A phenylalanine on a strand of the target, the DUF3850 domain-containing protein from the Terrabacteria group, lies against the second and third helices of a 73-residue minibinder. Beside it, the binder's acidic tail runs past a target tyrosine. All structures and effects on binding here come from computation, not experiment.

Target sequence: MVTHKIKILPEYFKAVAEGRKTFEIRNNDRNYREGDTVVLQEWDGQYTGFQITKQIGFVTDFEQKPGYVVFGLV

Starting binder: SEELRRVYREIRNVAEEAARDAKRKGTSPADAESALWKAGSEIAKRHGMEEEFLAILASLAREYGFHDPDDDE

The two are predicted to dock like this:
Amino acid sequence: MVTHKIKILPEYFKAVAEGRKTFEIRNNDRNYREGDTVVLQEWDGQYTGFQITKQIGFVTDFEQKPGYVVFGLV
Amino acid sequence: SEELRRVYREIRNVAEEAARDAKRKGTSPADAESALWKAGSEIAKRHGMEEEFLAILASLAREYGFHDPDDDE
């Protein structure tokens, strides 16, 4: 199990917090894998001090630009 | 398999329609991304195509500029 800390802009952070956004689209330079933990750290040019912890569900690169994945937040 | 191809096309069509609608209305990027998800998520779940749907959604979100740009470039 790996924990990934990633920045997220306030508008998208709000969507995750409200349950409207259940996925992320990222460059897979961090090798995101199903079952890993992701900590979404709200960032608006600096860290705001708010964060959300989720687990990575499925991960797919199907029809993505080279190097990109989509993963579910559970 | 012909039914799955039909469902794939339907999912793509509703997601793209939602993307065009969001652009036309000037919907914020985050809300637009959520709208794409809402448009196709139930159809995708019903047919076991959630992964394919999210891949389609991601591609459209990036094309239309709704993608979360939180990595510094």

Each candidate makes one substitution in the baseline, the best design so far.

## Candidate 1: Ala58 to Ile

Problem: Ala58, on the binder's third helix, rests against the target's Ile25 and Val70. What does a larger hydrophobic side chain, isoleucine, do here?

Solution: It is predicted to weaken binding, and the starting design remains the baseline. No reliable pose emerges, but a plausible reason is that a branched side chain needs more room than this spot offers.

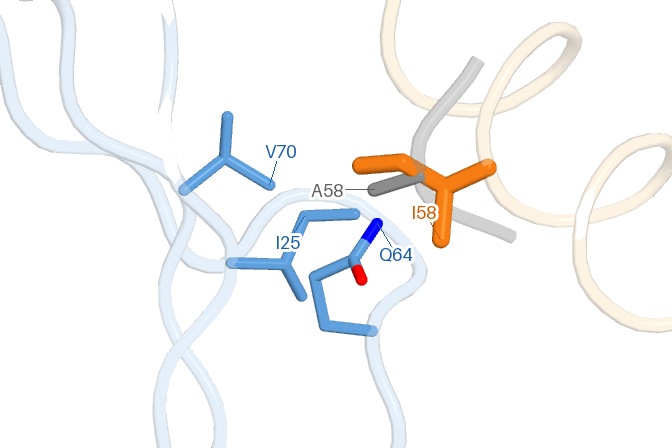
Binder Ala58 (gray) to Ile (orange), with target Ile25, Gln64 and Val70 in blue. Only one of the repeated predictions is pictured each time, with dashes for its possible hydrogen bonds; the text counts only contacts that most of the models share.

## Candidate 2: Ala58 to Asn

Problem: How does polar asparagine fare in place of the same alanine, next to target Ile25 and Val70?

Solution: It scores far below the baseline. The binder cannot be placed with confidence; the amide probably adds bulk while finding no hydrogen-bond partner among those hydrophobic side chains.

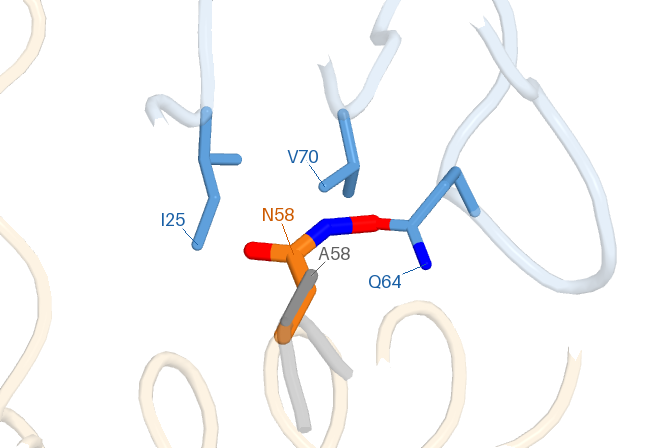
Ala58 to Asn, beside target Ile25, Gln64 and Val70.

## Candidate 3: Glu33 to Ile

Problem: Glu33, on the binder's second helix, forms a salt bridge with target Lys21 and leans on that strand phenylalanine, Phe23. What happens with isoleucine?

Solution: This candidate is expected to be a weaker binder. Its pose is uncertain, but isoleucine has no charge to pair with the lysine, which may account for the loss.

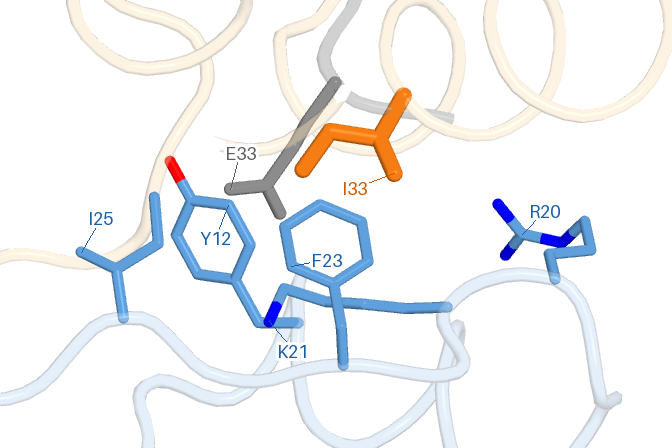
Glu33 to Ile, among target Tyr12, Lys21 and Phe23.

## Candidate 4: Asp70 to Ile

Problem: In the binder's tail, Asp70 only grazes target Arg26. What follows when it becomes isoleucine?

Solution: The substitution is predicted to strengthen binding and enters the baseline. Ile70 settles against target Lys7, Ile8, Leu9 and Trp43. Binder Asp68 also changes partners: it gives up a salt bridge to target Arg26, escapes the like charge of target Glu24, and meets target Leu9, hydrogen bonding to its backbone. A hydrophobic anchor for the tail likely explains the gain.

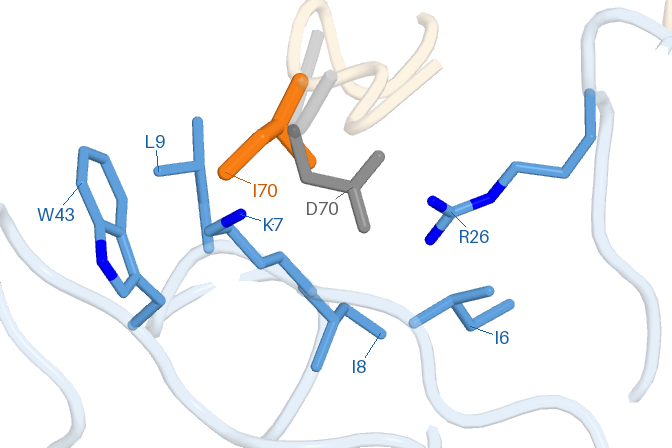
Asp70 to Ile, with target Lys7, Ile8, Leu9, Arg26 and Trp43.

## Candidate 5: Asp68 to Tyr

Problem: Binder Asp68 now bonds to the backbone of target Leu9 and lies against both that leucine and target Tyr12. How does tyrosine compare?

Solution: It comes out behind in the prediction. The ring touches Leu9 but lacks the hydrogen bond, and Tyr12 loses contact with binder positions 68 and 69, along with its bond to the backbone of binder His67. The bulk seems to displace the loop.

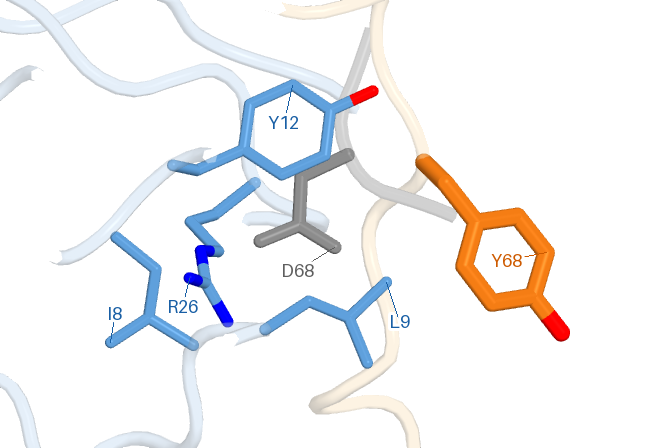
Asp68 to Tyr, near target Leu9 and Tyr12.

## Candidate 6: Asp72 to Leu

Problem: Further along the tail, Asp72 touches target Ile6 and Lys7, hydrogen bonds to the Lys7 backbone and pairs with target Arg30. What does leucine bring?

Solution: It is predicted to be harmful. Leu72 holds none of those contacts and merely brushes target Tyr68. Unlike Asp70, this aspartate appears to do polar work that a hydrocarbon cannot take over.

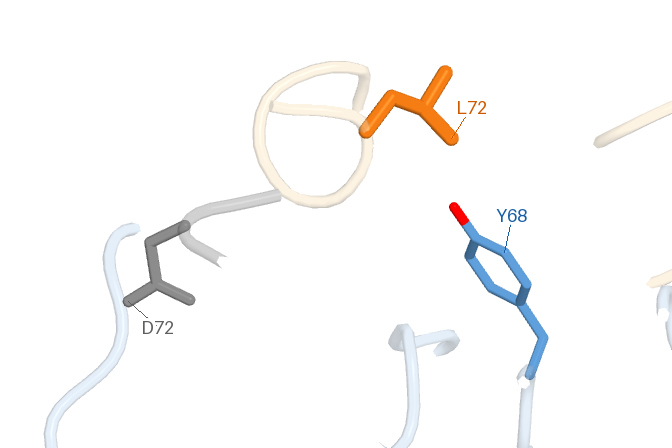
Asp72 to Leu near target Tyr68, with the old binder overlaid on the new pose.

## Candidate 7: Ala30 to Pro

Problem: Ala30, early in the binder's second helix, sits against target Glu11 and Tyr12. What is the effect of proline?

Solution: The candidate scores above the baseline and replaces it. Pro30 touches the same residues, while binder Pro69 and Ile70 lose touch with target Tyr12 and Ile8, respectively. The contacts do not explain the gain; proline often suits a helix's first turn and may steady this one.

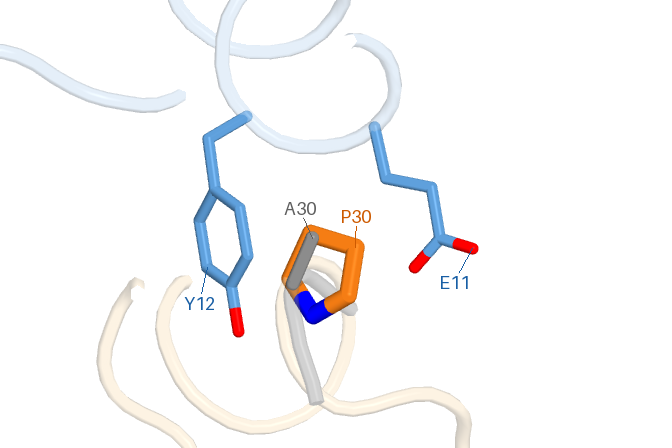
Ala30 to Pro, beside target Glu11 and Tyr12.

## Candidate 8: Glu33 to Gln

Problem: Binder Glu33 now lies against target Tyr12 and Phe23 while pairing with target Lys21. What if glutamine keeps the shape but drops the charge?

Solution: The result is expected to be a much weaker binder. There is no dependable pose to inspect, but so conservative a change points to the salt bridge as important.

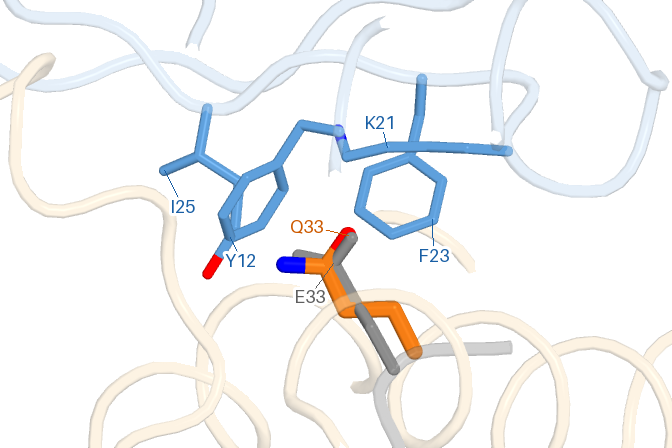
Glu33 to Gln, with target Tyr12, Lys21 and Phe23.

## Candidate 9: Glu51 to Lys

Problem: Glu51, on the binder's third helix, contacts target Phe58. What comes of reversing its charge with lysine?

Solution: The reversal is predicted to weaken binding. Lys51 still meets Phe58, so the contacts offer no explanation, though longer-range electrostatics could contribute.

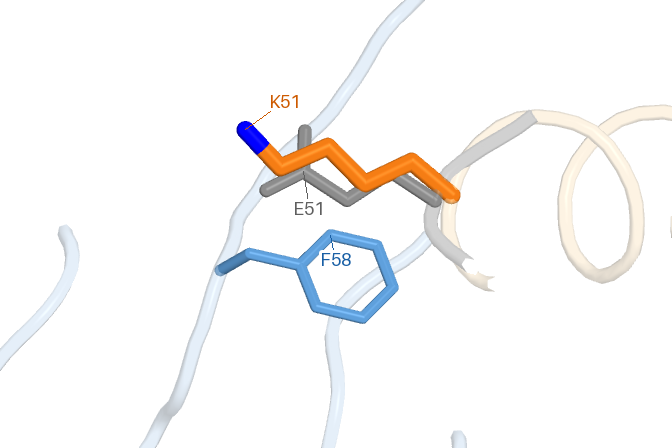
Glu51 to Lys, next to target Phe58.

## Candidate 10: Glu73 to Ser

Problem: The binder's C-terminal residue, Glu73, makes only glancing contact with target Asn27. How does serine do there?

Solution: It comes out far behind in the prediction. Ser73 has no lasting partner, and although binder Glu51 reaches target Thr60, binder Arg12 loses a salt bridge that the baseline makes with target Glu63. The local contacts do not account for so large a drop.

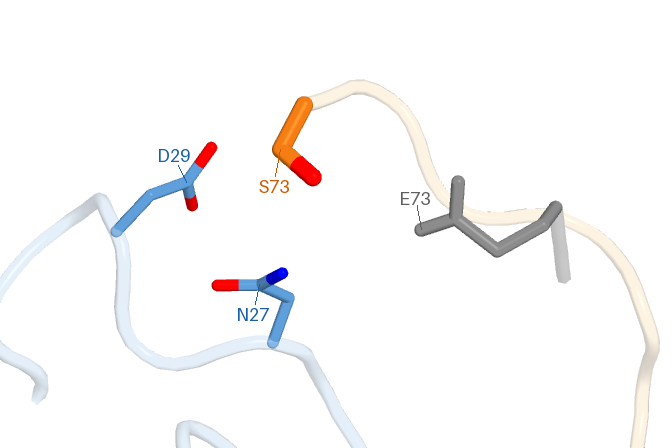
Glu73 to Ser near target Asn27 and Asp29, with the old binder overlaid on the new pose.

## Candidate 11: Glu51 to Tyr

Problem: Binder Glu51 rests on an aromatic ring, target Phe58. What happens when it becomes aromatic itself, as tyrosine?

Solution: The candidate scores far below the baseline. Tyr51 stays on Phe58, and contacts even appear elsewhere, including binder Pro29 and Pro69 with target Tyr12. These leave the loss unexplained: more contacts need not mean a better interface.

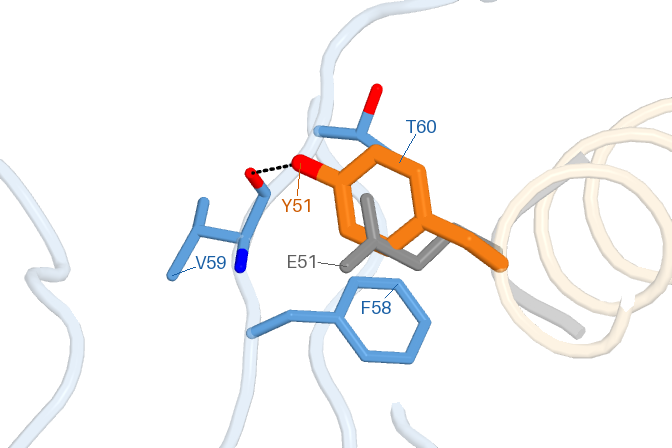
Glu51 to Tyr, alongside target Phe58, Val59 and Thr60.

## Candidate 12: Glu33 to Leu

Problem: Binder Glu33 touches the rings of target Tyr12 and Phe23 besides pairing with target Lys21. How does leucine, a good helix former, suit this setting?

Solution: It is predicted to be very harmful. Leu33 lies against the same partners but makes no salt bridge, and the one between binder Arg12 and target Glu63 also goes. Packing apparently cannot stand in for charge here.

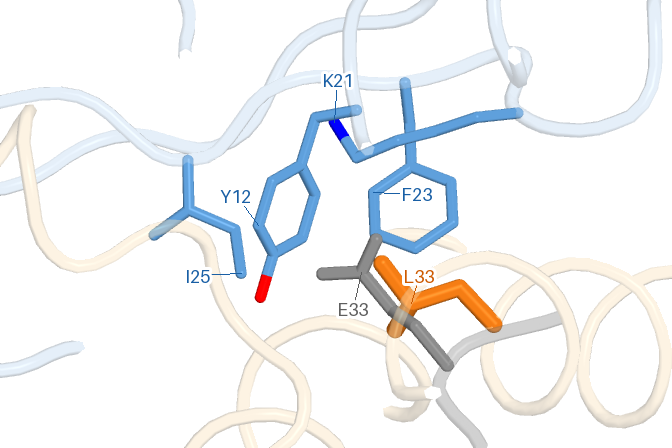
Glu33 to Leu, amid target Tyr12, Lys21 and Phe23.

## Candidate 13: Asp71 to Ser

Problem: Tail residue Asp71 touches target Arg26, hydrogen bonds to the backbone of target Asn27, and bonds through its own backbone to target Tyr68. What does serine change?

Solution: It comes out ahead in the prediction and is carried forward. Ser71 bonds instead to the backbone of target Ile25, binder Ile70 regains target Ile8, and binder Ser34 nestles against target Arg20. The small hydroxyl side chain may let the tail sit more snugly along the strand.

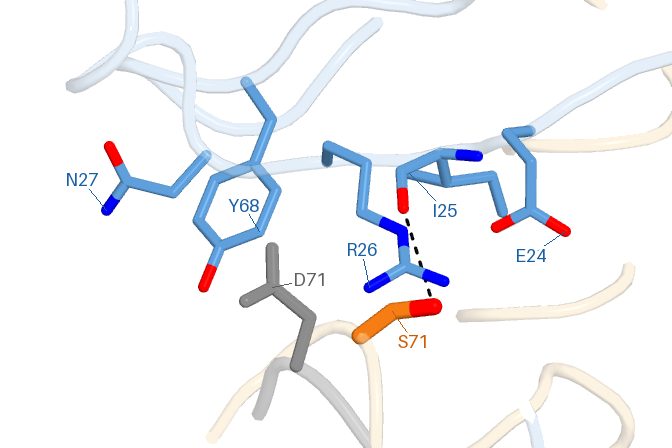
Asp71 to Ser, with target Ile25, Arg26, Asn27 and Tyr68.

## Candidate 14: Ser59 to Asp

Problem: Ser59, on the binder's third helix, hydrogen bonds to the backbone of target Glu63. What does aspartate do in its place?

Solution: It is predicted to be harmless, scoring about level, so the baseline stands. Asp59 finds no stable contact, and binder Tyr8 and Arg12 let go of Glu63. New polar links, from binder Asp31 and Ser34 to target Arg20 and from binder Glu51 to target Thr60, may offset this.

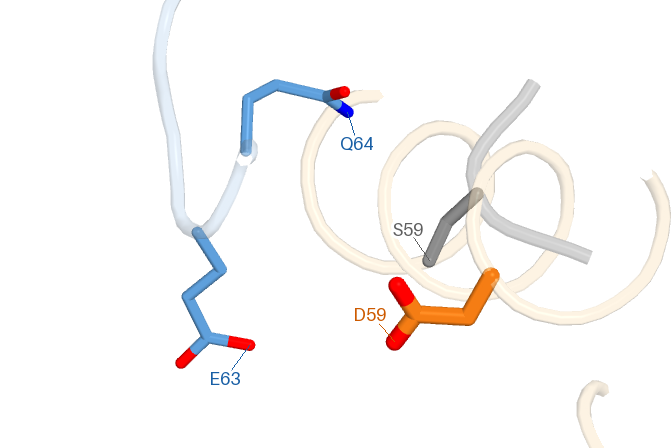
Ser59 to Asp, near target Glu63 and Gln64.

## Candidate 15: Leu54 to Ser

Problem: Leu54, on the same binder helix, lies against target Phe23 and Phe58. How does a small, polar serine compare?

Solution: It is predicted to weaken binding greatly. Ser54 retains Phe58 but no longer reaches Phe23, and binder Ser34 and Trp37 lose interactions with target Arg20. Leucine probably fills a hydrophobic space between the rings that serine leaves open.

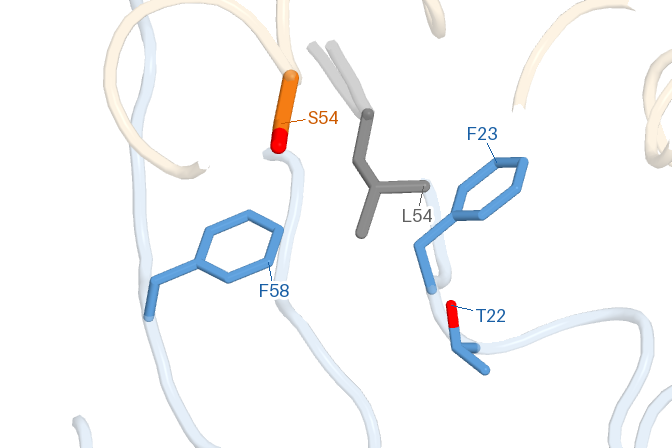
Leu54 to Ser, with target Thr22, Phe23 and Phe58.

## Candidate 16: Pro30 to Phe

Problem: Binder Pro30 contacts Glu11 and Tyr12 on the target's helix. What happens with phenylalanine?

Solution: This candidate is expected to be a far weaker binder. Its placement is unresolved, but since alanine and proline both fit, the large ring likely crowds the target's helix.

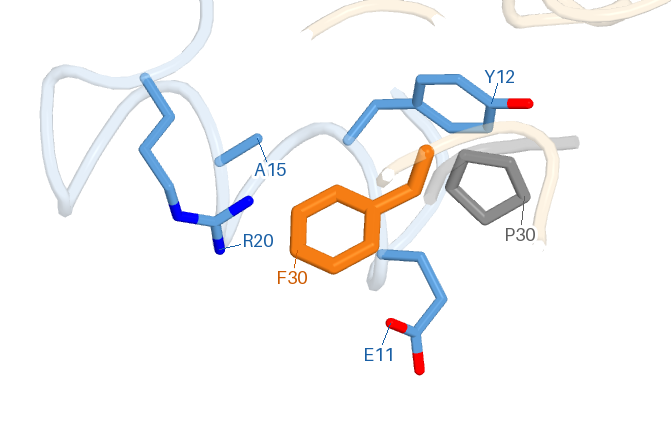
Pro30 to Phe, among target Glu11, Tyr12, Ala15 and Arg20.

## Candidate 17: Ala58 to Gly

Problem: Binder Ala58 now touches target Phe23, Ile25 and Val70. What if glycine removes its methyl group?

Solution: The substitution is predicted to be helpful and joins the baseline. Gly58 itself scarcely meets the target, but binder Leu54 reaches target Thr60, binder Glu50 reaches target Phe58, and binder Asp31 pairs with target Arg20, though some other contacts lapse. Glycine usually costs helix stability, yet here it may allow a closer approach, consistent with the results for isoleucine and asparagine.

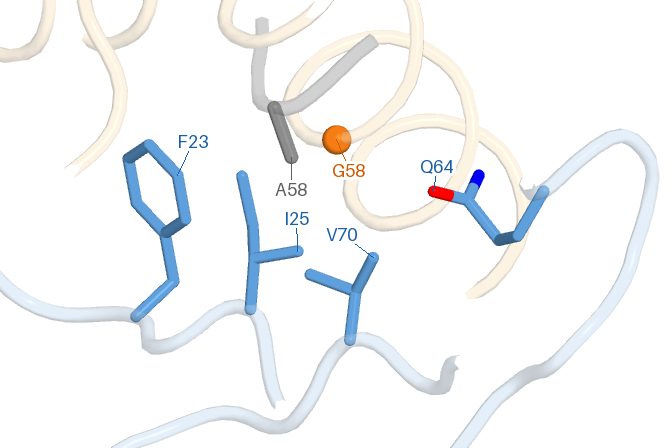
Ala58 to Gly, beside target Phe23, Ile25, Gln64 and Val70.

## Candidate 18: Glu33 to Asp

Problem: Binder Glu33 still engages target Tyr12, Lys21 and Phe23. How does aspartate fare, with the same charge and one carbon fewer?

Solution: It scores far below the baseline. Asp33 keeps the Lys21 salt bridge and the Phe23 contact but misses Tyr12, and binder His67 comes off target Ile25. Length seems to matter as well as charge.

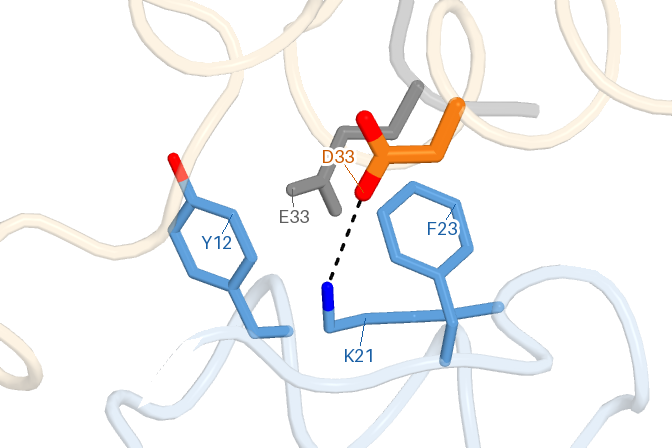
Glu33 to Asp, with target Tyr12, Lys21 and Phe23.

## Candidate 19: Asp68 to Tyr

Problem: With Pro30, Gly58 and Ser71 now in the binder, Asp68 still bonds to the backbone of target Leu9 and touches it and target Tyr12. What does tyrosine do in this background?

Solution: It comes out far behind in the prediction and is not kept. Tyr68 only skims those residues, and the backbone of binder His67 again loses its bond to Tyr12. The repeat suggests that aspartate helps hold the loop in position.

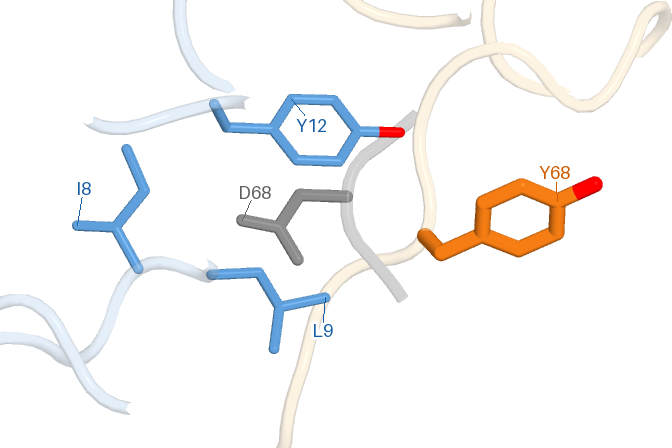
Asp68 to Tyr, near target Ile8, Leu9 and Tyr12.

## What the target wants

The best design combines Asp70 to Ile, Ala30 to Pro, Asp71 to Ser and Ala58 to Gly. It is expected to be a far stronger binder than the start, and its interface is modelled with confidence.

Final binder: SEELRRVYREIRNVAEEAARDAKRKGTSPPDAESALWKAGSEIAKRHGMEEEFLAILGSLAREYGFHDPISDE

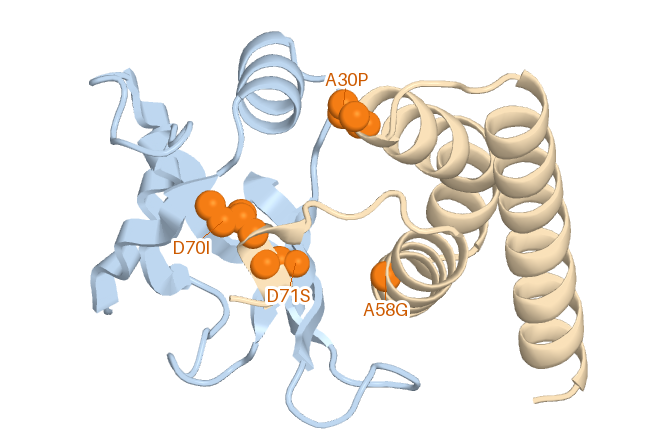
The final complex, with the target pale blue, the binder pale orange and the side chains that differ from the start as orange spheres.

On the binder's helices, the predictions favor a hydrophobic leucine at 54, spanning target Phe23 and Phe58, and glutamate at 33, with the charge for target Lys21 and the reach for target Tyr12. They favor compact residues where the surfaces appear to come close: proline at 30 and glycine at 58.

In the binder's tail, they favor a hydrophobic anchor at 70, against target Leu9 and Trp43, flanked by short polar side chains, Asp68 and Ser71, that hydrogen bond to the target's backbone.

They disfavor bulk at binder positions 30, 58 and 68, a neutral or shorter side chain at 33, a small polar one at 54, and leucine in place of Asp72. They also favor keeping binder Glu51 and Glu73, for reasons the contacts leave unclear.